The binder covers a patch of alkyl hydroperoxide reductase E, from Mycobacterium tuberculosis, made mostly of loops and a helical stretch. Prolines, aromatic rings and aliphatic side chains lie there among polar groups.

Target sequence: MLNVGATAPDFTLRDQNQQLVTLRGYRGAKNVLLVFFPLAFTGICQGELDQLRDHLPEFENDDSAALAISVGPPPTHKIWATQSGFTFPLLSDFWPHGAVSQAYGVFNEQAGIANRGTFVVDRSGIIRFAEMKQPGEVRDQRLWTDALAALTA

Starting minibinder, 70 residues: SLSFDELTEKILRAVAKLFDDPEEGVKELKKYFDLFAEALKALKDEDKKKEKEDIFIEFADYAFRIYKAQ

Co-folded model of the target and the binder:
Amino acid sequence: MLNVGATAPDFTLRDQNQQLVTLRGYRGAKNVLLVFFPLAFTGICQGELDQLRDHLPEFENDDSAALAISVGPPPTHKIWATQSGFTFPLLSDFWPHGAVSQAYGVFNEQAGIANRGTFVVDRSGIIRFAEMKQPGEVRDQRLWTDALAALTA
Amino acid sequence: SLSFDELTEKILRAVAKLFDDPEEGVKELKKYFDLFAEALKALKDEDKKKEKEDIFIEFADYAFRIYKAQ
């Protein structure tokens, strides 16, 4: 996986509403939390994104944006977001399949989905936090809030 | 009697099931794709039919990519 200090690879992906989101669009404006997740409609992913939803202002505010990324196509993410009340962007890494996950070094080639990779990218496009967990492991979101707070302090 | 929205949800949950129980996931995919196709044949609105056909193809590609990884 990419490490702290690396330049975050740029991307343009469609969110669940078919709108294009480009990482470089946040340069100079916001720090960006990137949450790679294995697959929509699965228990651990549901629990993690429910928690993000319930604490969204800690991650989505004037200083930061939160973007979730997985291989599901936009209609998959739309149905899941609608059912779950997710208002943050769920970006589709569907075509080319897993290409952004591969660029960040979090694509699980054997499973054909992303591992639970998390990055915080600062306003200059530099990775300031990087963590990877296996699909069966739960991430500690306090580390995300700490990483974002360090950039706004 | 399932709507397109209900069939879509069943298909997407069946794709997710491929990781927990691939045999049951495949069984459910076959069932709900067949029902989706039947609903498409009955749909008379050509613009809505085109929209649903495009979604059907996208979901089939998604299911295949996840299944192939198994």
């Amino acid at each position: 996986m990419l490490n702290v200090g690396a330049t975050a690879p740029d991307f343009t992906l469609r969110d669940q509403n078919q709108q294009l989101v480009t990482l470089r669009g946040y340069r100079g404006a916001k720090n960006v939390l990137l949450v790679f997740f294995p697959l929509a409609f699965t228990g651990i992913c549901q629990g993690e994104l429910d928690q993000l939803r319930d604490h969204l202002p800690e991650f989505e505010n004037d200083d930061s944006a939160a973007l979730a990324i997985s291989v599901g196509p936009p209609p998959t993410h739309k149905i899941w977001a609608t059912q779950s009340g997710f208002t943050f962007p769920l970006l589709s890494d569907f075509w080319p399949h897993g290409a952004v996950s591969q660029a960040y070094g979090v694509f699980n080639e054997q499973a054909g989905i992303a591992n639970r990779g998390t990055f915080v990218v600062d306003r200059s496009g530099i990775i300031r936090f990087a963590e990877m967990k296996q699909p069966g492991e739960v991430r500690d979101q306090r580390l995300w809030t700490d990483a974002l707070a360090a950039l706004t302090a | 009697s399932l709507s397109f929205d209900e069939l879509t949800e069943k298909i997407l949950r069946a794709v997710a099931k491929l990781f927990d129980d691939p045999e049951e996931g495949v069984k459910e995919l076959k069932k709900y794709f067949d029902l989706f196709a039947e609903a498409l044949k009955a749909l008379k609105d050509e613009d809505k039919k085109k929209e649903k056909e495009d979604i059907f193809i996208e979901f089939a590609d998604y299911a295949f990519r996840i299944y192939k990884a198994q």

All structures and outcomes below were computed, and none has been tested by experiment. Each mutant was made from the parent, meaning the best design up to that point.

The first mutant combined E58->L, D61->N and R65->V, and was predicted to bind far better than the start, which had no reliable placement on the target. Binder helix 3 now lay on the surface, with L58 against target P73 and P75, V65 against target H97, and N61 grazing target F94. Uncharged side chains may have helped collectively, though no single change could be credited. This mutant became the parent.

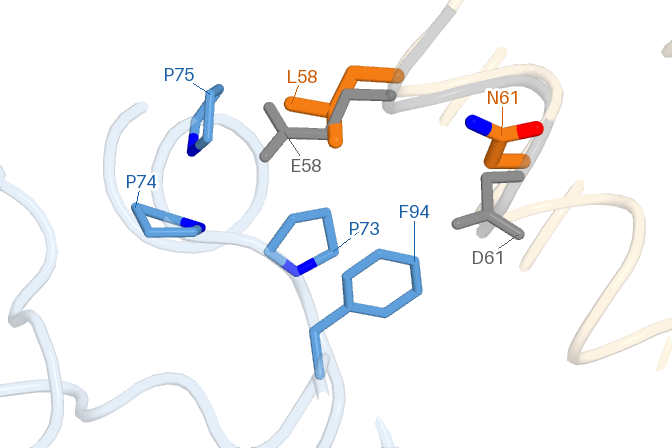
E58->L and D61->N beside target P73, P74, P75 and F94, with old side chains gray, new ones orange and target residues blue. In every panel, a dashed line is a polar contact in that particular model; the text counts only contacts that most of the models share.

With T8->R and V15->E in helix 1, predicted binding was far worse. In the parent, T8 rested on target I79 and V15 brushed target L39, whereas the mutant could not be placed with confidence. Both changes put a charge opposite a hydrocarbon side chain, probably a costly pairing. The parent was kept.

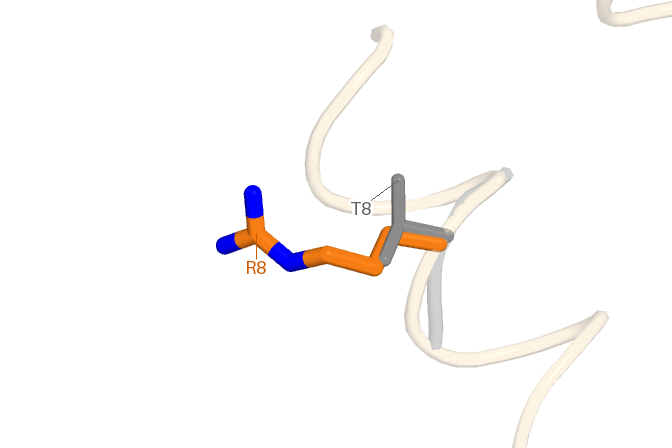
T8->R, with the parent binder superimposed on the mutant's pose.

The mutant pairing L12->S with L58->E was predicted to bind better, and both changes were carried forward. Binder L12 had touched target F41, T76 and I79; the smaller serine kept the first two and added a hydrogen bond to T76. The restored E58 kept target P73 but lost P75. Elsewhere, binder D5, T8 and E9 gained packing on target I79, P75 and F41 respectively, while binder Y62 lost target T76. A small residue at position 12 may have let helix 1 settle closer.

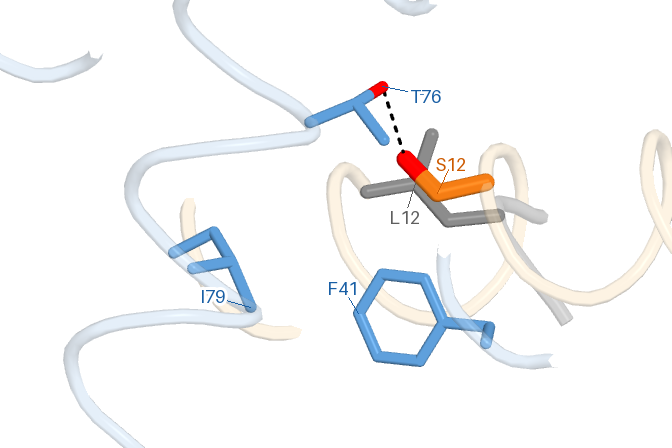
L12->S beside target F41, T76 and I79.

Next came N61->I and V65->A in helix 3, giving better predicted binding and a new parent. Where asparagine had met only target F94, isoleucine reached W95 as well, plausibly because a branched hydrocarbon sits well on aromatic rings. Alanine preserved valine's contact with target H97, and binder Y62 picked up target V71.

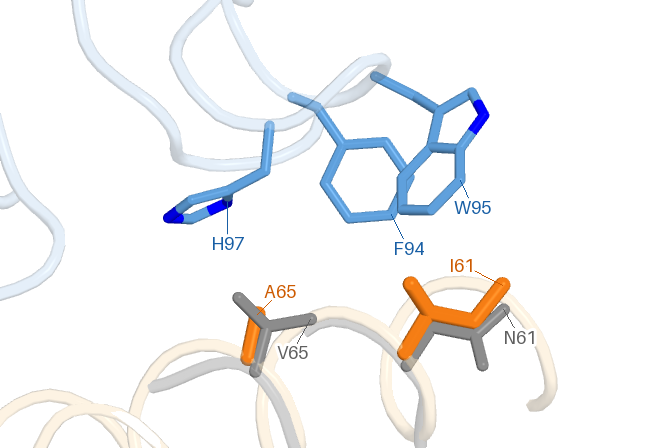
N61->I and V65->A beside target F94, W95 and H97.

A mutant carrying T8->F, A16->E and Y62->L was predicted to bind far worse and was dropped. In the parent, T8 lay on target P75 and I79, A16 on target F41, and Y62 across target L39, V71, G72, P73 and F94. The mutant had no dependable pose. Added bulk at 8, a charge at 16 or loss of the broad ring at 62 could each have been responsible.

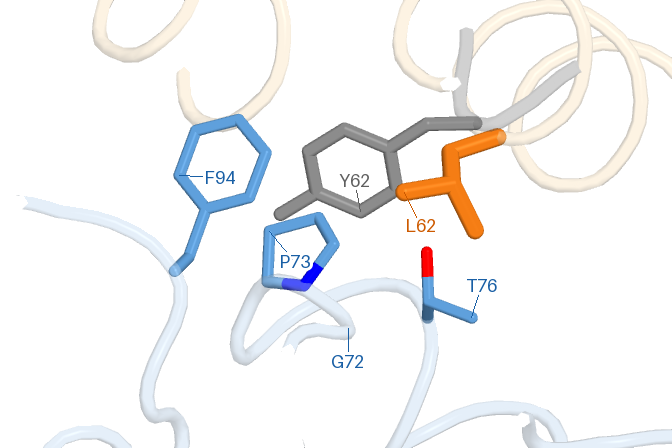
Y62->L beside target G72, P73, T76 and F94, with the parent binder superimposed on the mutant's pose.

Together, the helix 3 changes D54->K, I55->D and F59->L gave better predicted binding, and all three passed into the parent. Position 54, previously without a steady contact, now put a positive charge near the likewise positive target R14. Binder D55 lay on target P75, as isoleucine had. Binder F59 had pressed on target P73, whereas leucine only skimmed P73, P75 and T76. Although binder F19 gained target A111, these contacts did not readily explain the improvement.

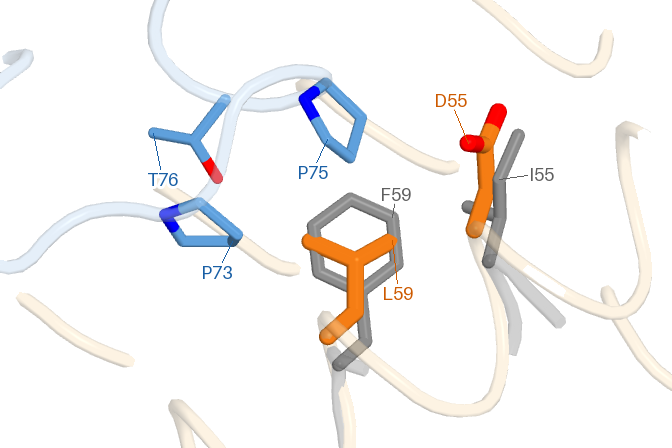
F59->L and I55->D beside target P73, P75 and T76.

Changing F19->Y and Y62->W left predicted binding about the same, so the parent stayed. In helix 1, Y19 kept the packing on target L39, A111 and I113 and added a hydrogen bond to the A111 backbone, while binder Q70 lost its own bond to that backbone. Binder W62 covered target L39, V71, G72, P73 and T76, as tyrosine had, plus F94. Both positions seemed to accept another aromatic ring.

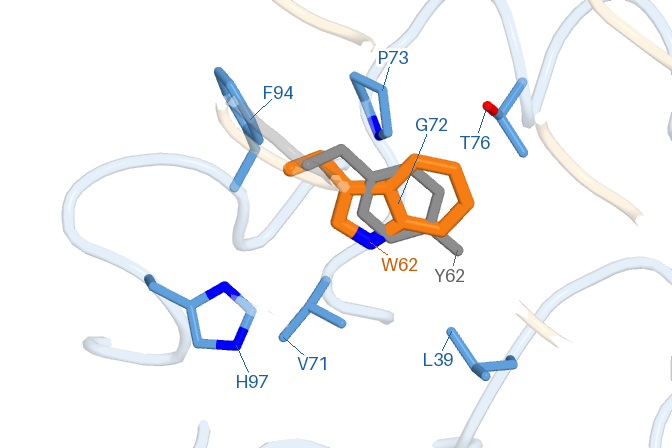
Y62->W beside target L39, V71, G72, P73, T76, F94 and H97.

The mutant with T8->I and A69->S was predicted to bind about as well as the parent and was not adopted. Isoleucine, branched like threonine, occupied the same place on target P75 and I79, suggesting that shape mattered more there than the hydroxyl. At the end of helix 3, serine and alanine alike only grazed target Q110, A111 and G112.

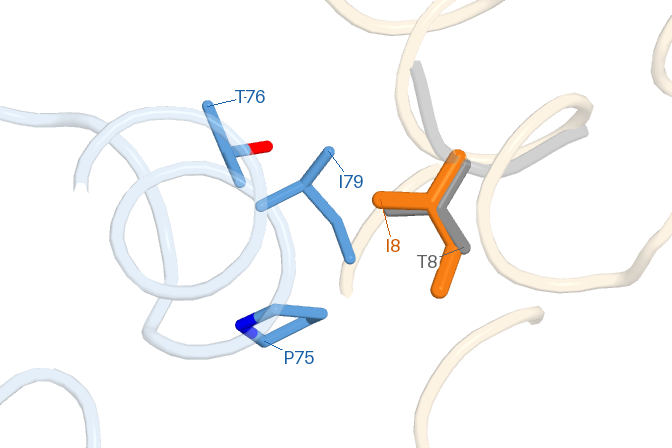
T8->I beside target P75, T76 and I79.

For E9->K, Y62->E and I66->A, the prediction was far worse binding, and the parent was retained. Binder E9 had lain against target F41 and I79 and hydrogen-bonded to Q83, while binder I66 had lightly touched target V71, H97, G112 and I113. No trustworthy pose remained. A likely cause was trading the ring of Y62 for a carboxylate on the largely nonpolar surface around target V71 and P73, but that change was not tested alone.

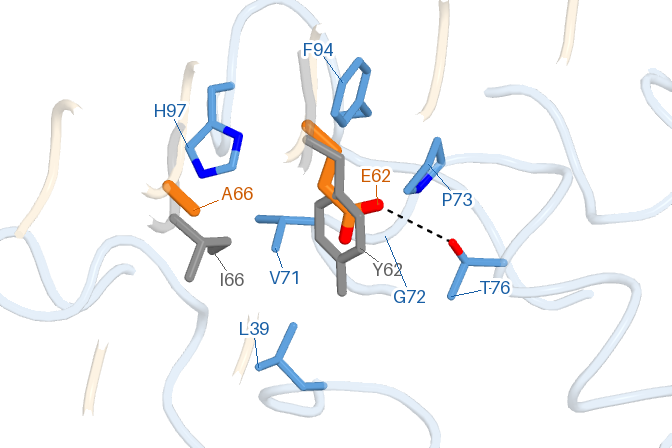
Y62->E and I66->A beside target L39, V71, G72, P73, T76, F94 and H97.

Combining D5->H, S12->I and A65->Q made predicted binding far worse, and none was kept. Binder H5 stayed on target I79, and Q65 added a hydrogen bond to its packing on target H97. Binder I12 still touched target F41 and T76 but lacked serine's hydrogen bond. Binder R13, A16 and A69 gained contacts as T8, E9 and F19 lost some, suggesting that a larger residue 12 had shifted helix 1.

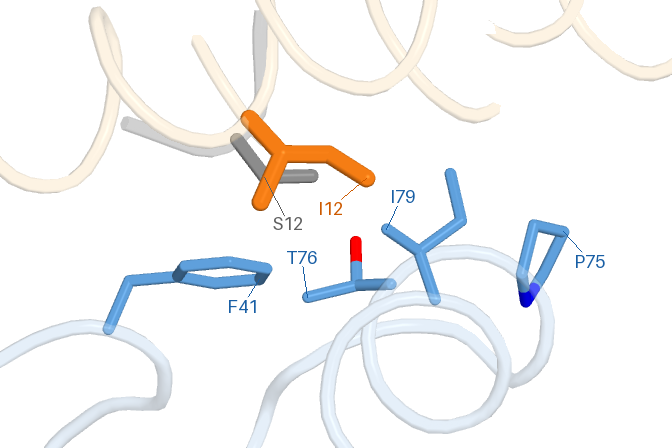
S12->I beside target F41, P75, T76 and I79.

With Y62->F and I66->T, the mutant was predicted to bind worse and was set aside. Binder F62 still covered target L39, V71, G72 and P73 but exchanged T76 for F94. Binder T66 lost isoleucine's light contacts, while L59 settled on target P75. Either the missing hydroxyl at 62 or the smaller, more polar residue 66 might have been the cause.

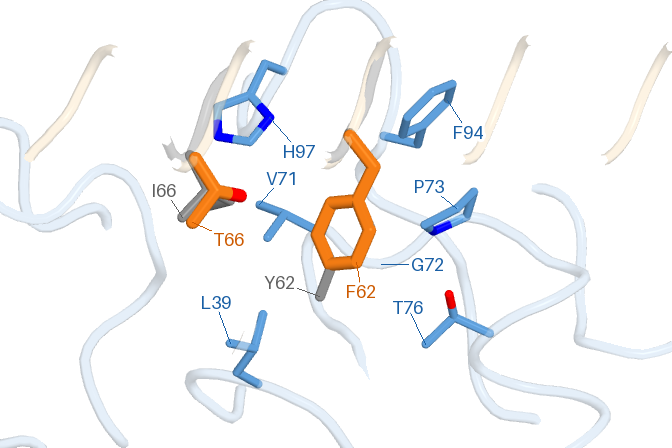
Y62->F and I66->T beside target L39, V71, G72, P73, T76, F94 and H97.

The mutant bearing S12->Y, L59->V and A65->T was predicted to bind far worse than the parent, which remained in place. Binder Y12 spread over target F41, P75, T76 and I79 without the hydrogen bond, while binder D5 lost target I79 and T8 lost target P75. In helix 3, V59 made no lasting contact, T65 touched target F94 as well as H97, and K54 was no longer near target R14. Again, bulk at 12 may have displaced its neighbors.

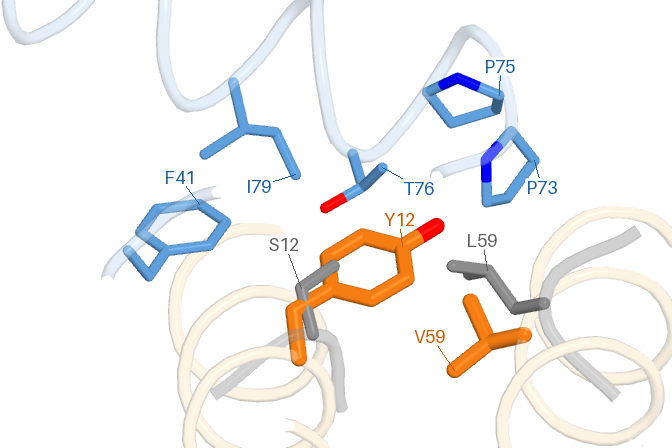
S12->Y and L59->V beside target F41, P73, P75, T76 and I79.

Two charge reversals, E9->K and K54->E, gave worse predicted binding, and neither was kept. Binder K9 preserved the packing on target F41 and I79 and the hydrogen bond to Q83. Binder E54 removed the like-charge pairing with target R14 but only brushed it. The contacts did not account for the decline.

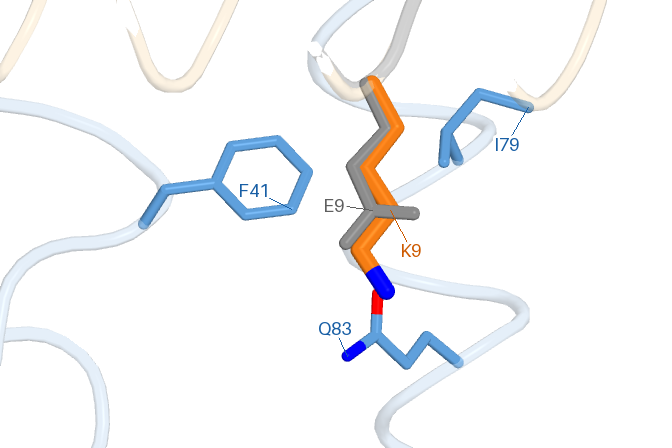
E9->K beside target F41, I79 and Q83.

After K54->E, F64->Y and A65->E, predicted binding was essentially unchanged, and the parent stood. Neither E54 nor Y64 touched the target consistently, and binder E65 rested on target H97 as alanine had. Since K54->E was tolerated here, E9->K was the likelier cause of the previous decline.

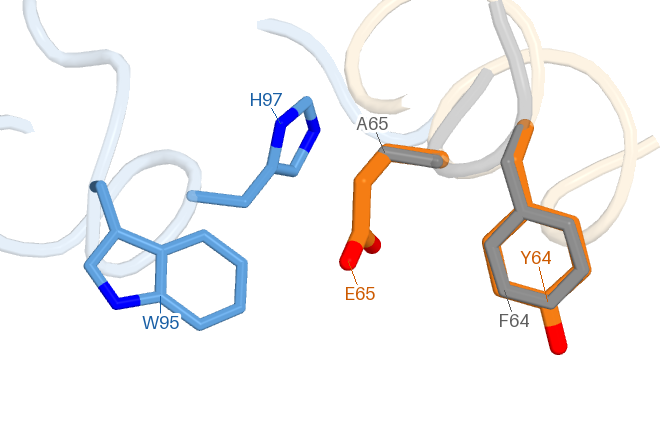
A65->E and F64->Y beside target W95 and H97.

The best design overall was the sixth mutant, predicted to bind far better than the start and with a confidently modelled interface. It differed from the start by L12->S, D54->K, I55->D, F59->L, D61->I and R65->A.

Final sequence: SLSFDELTEKISRAVAKLFDDPEEGVKELKKYFDLFAEALKALKDEDKKKEKEKDFIELAIYAFAIYKAQ

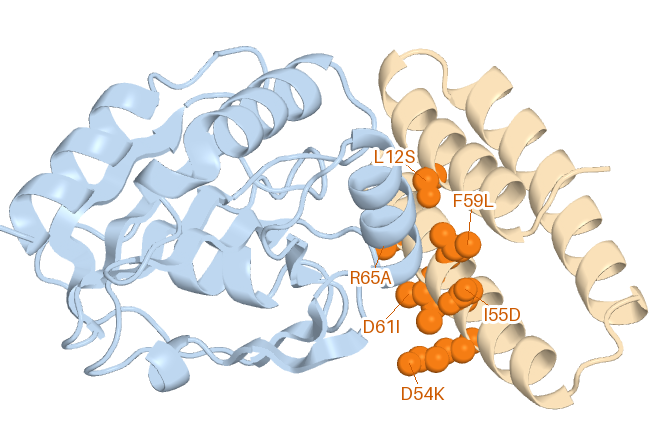
The final complex, with the target pale blue, the binder pale orange and side chains that differ from the start as orange spheres.

The predictions favored a binder that laid helices 1 and 3 across this patch. On helix 1, they favored a small hydrogen-bonding serine at 12 against target T76, a modest branched residue at 8 on target P75 and I79, and probably glutamate at 9 near target Q83. Either phenylalanine or tyrosine served at 19, beside target L39 and A111. On helix 3, they favored tyrosine or tryptophan at 62 over target V71 to P73, and isoleucine at 61 on target F94 and W95, with alanine sufficient at 65 against target H97. The changes to avoid, each seen only in company with others, appeared to be bulk at 12, a large or charged residue at 8, a negative charge at 15 or 16, and loss of the aromatic ring at 62.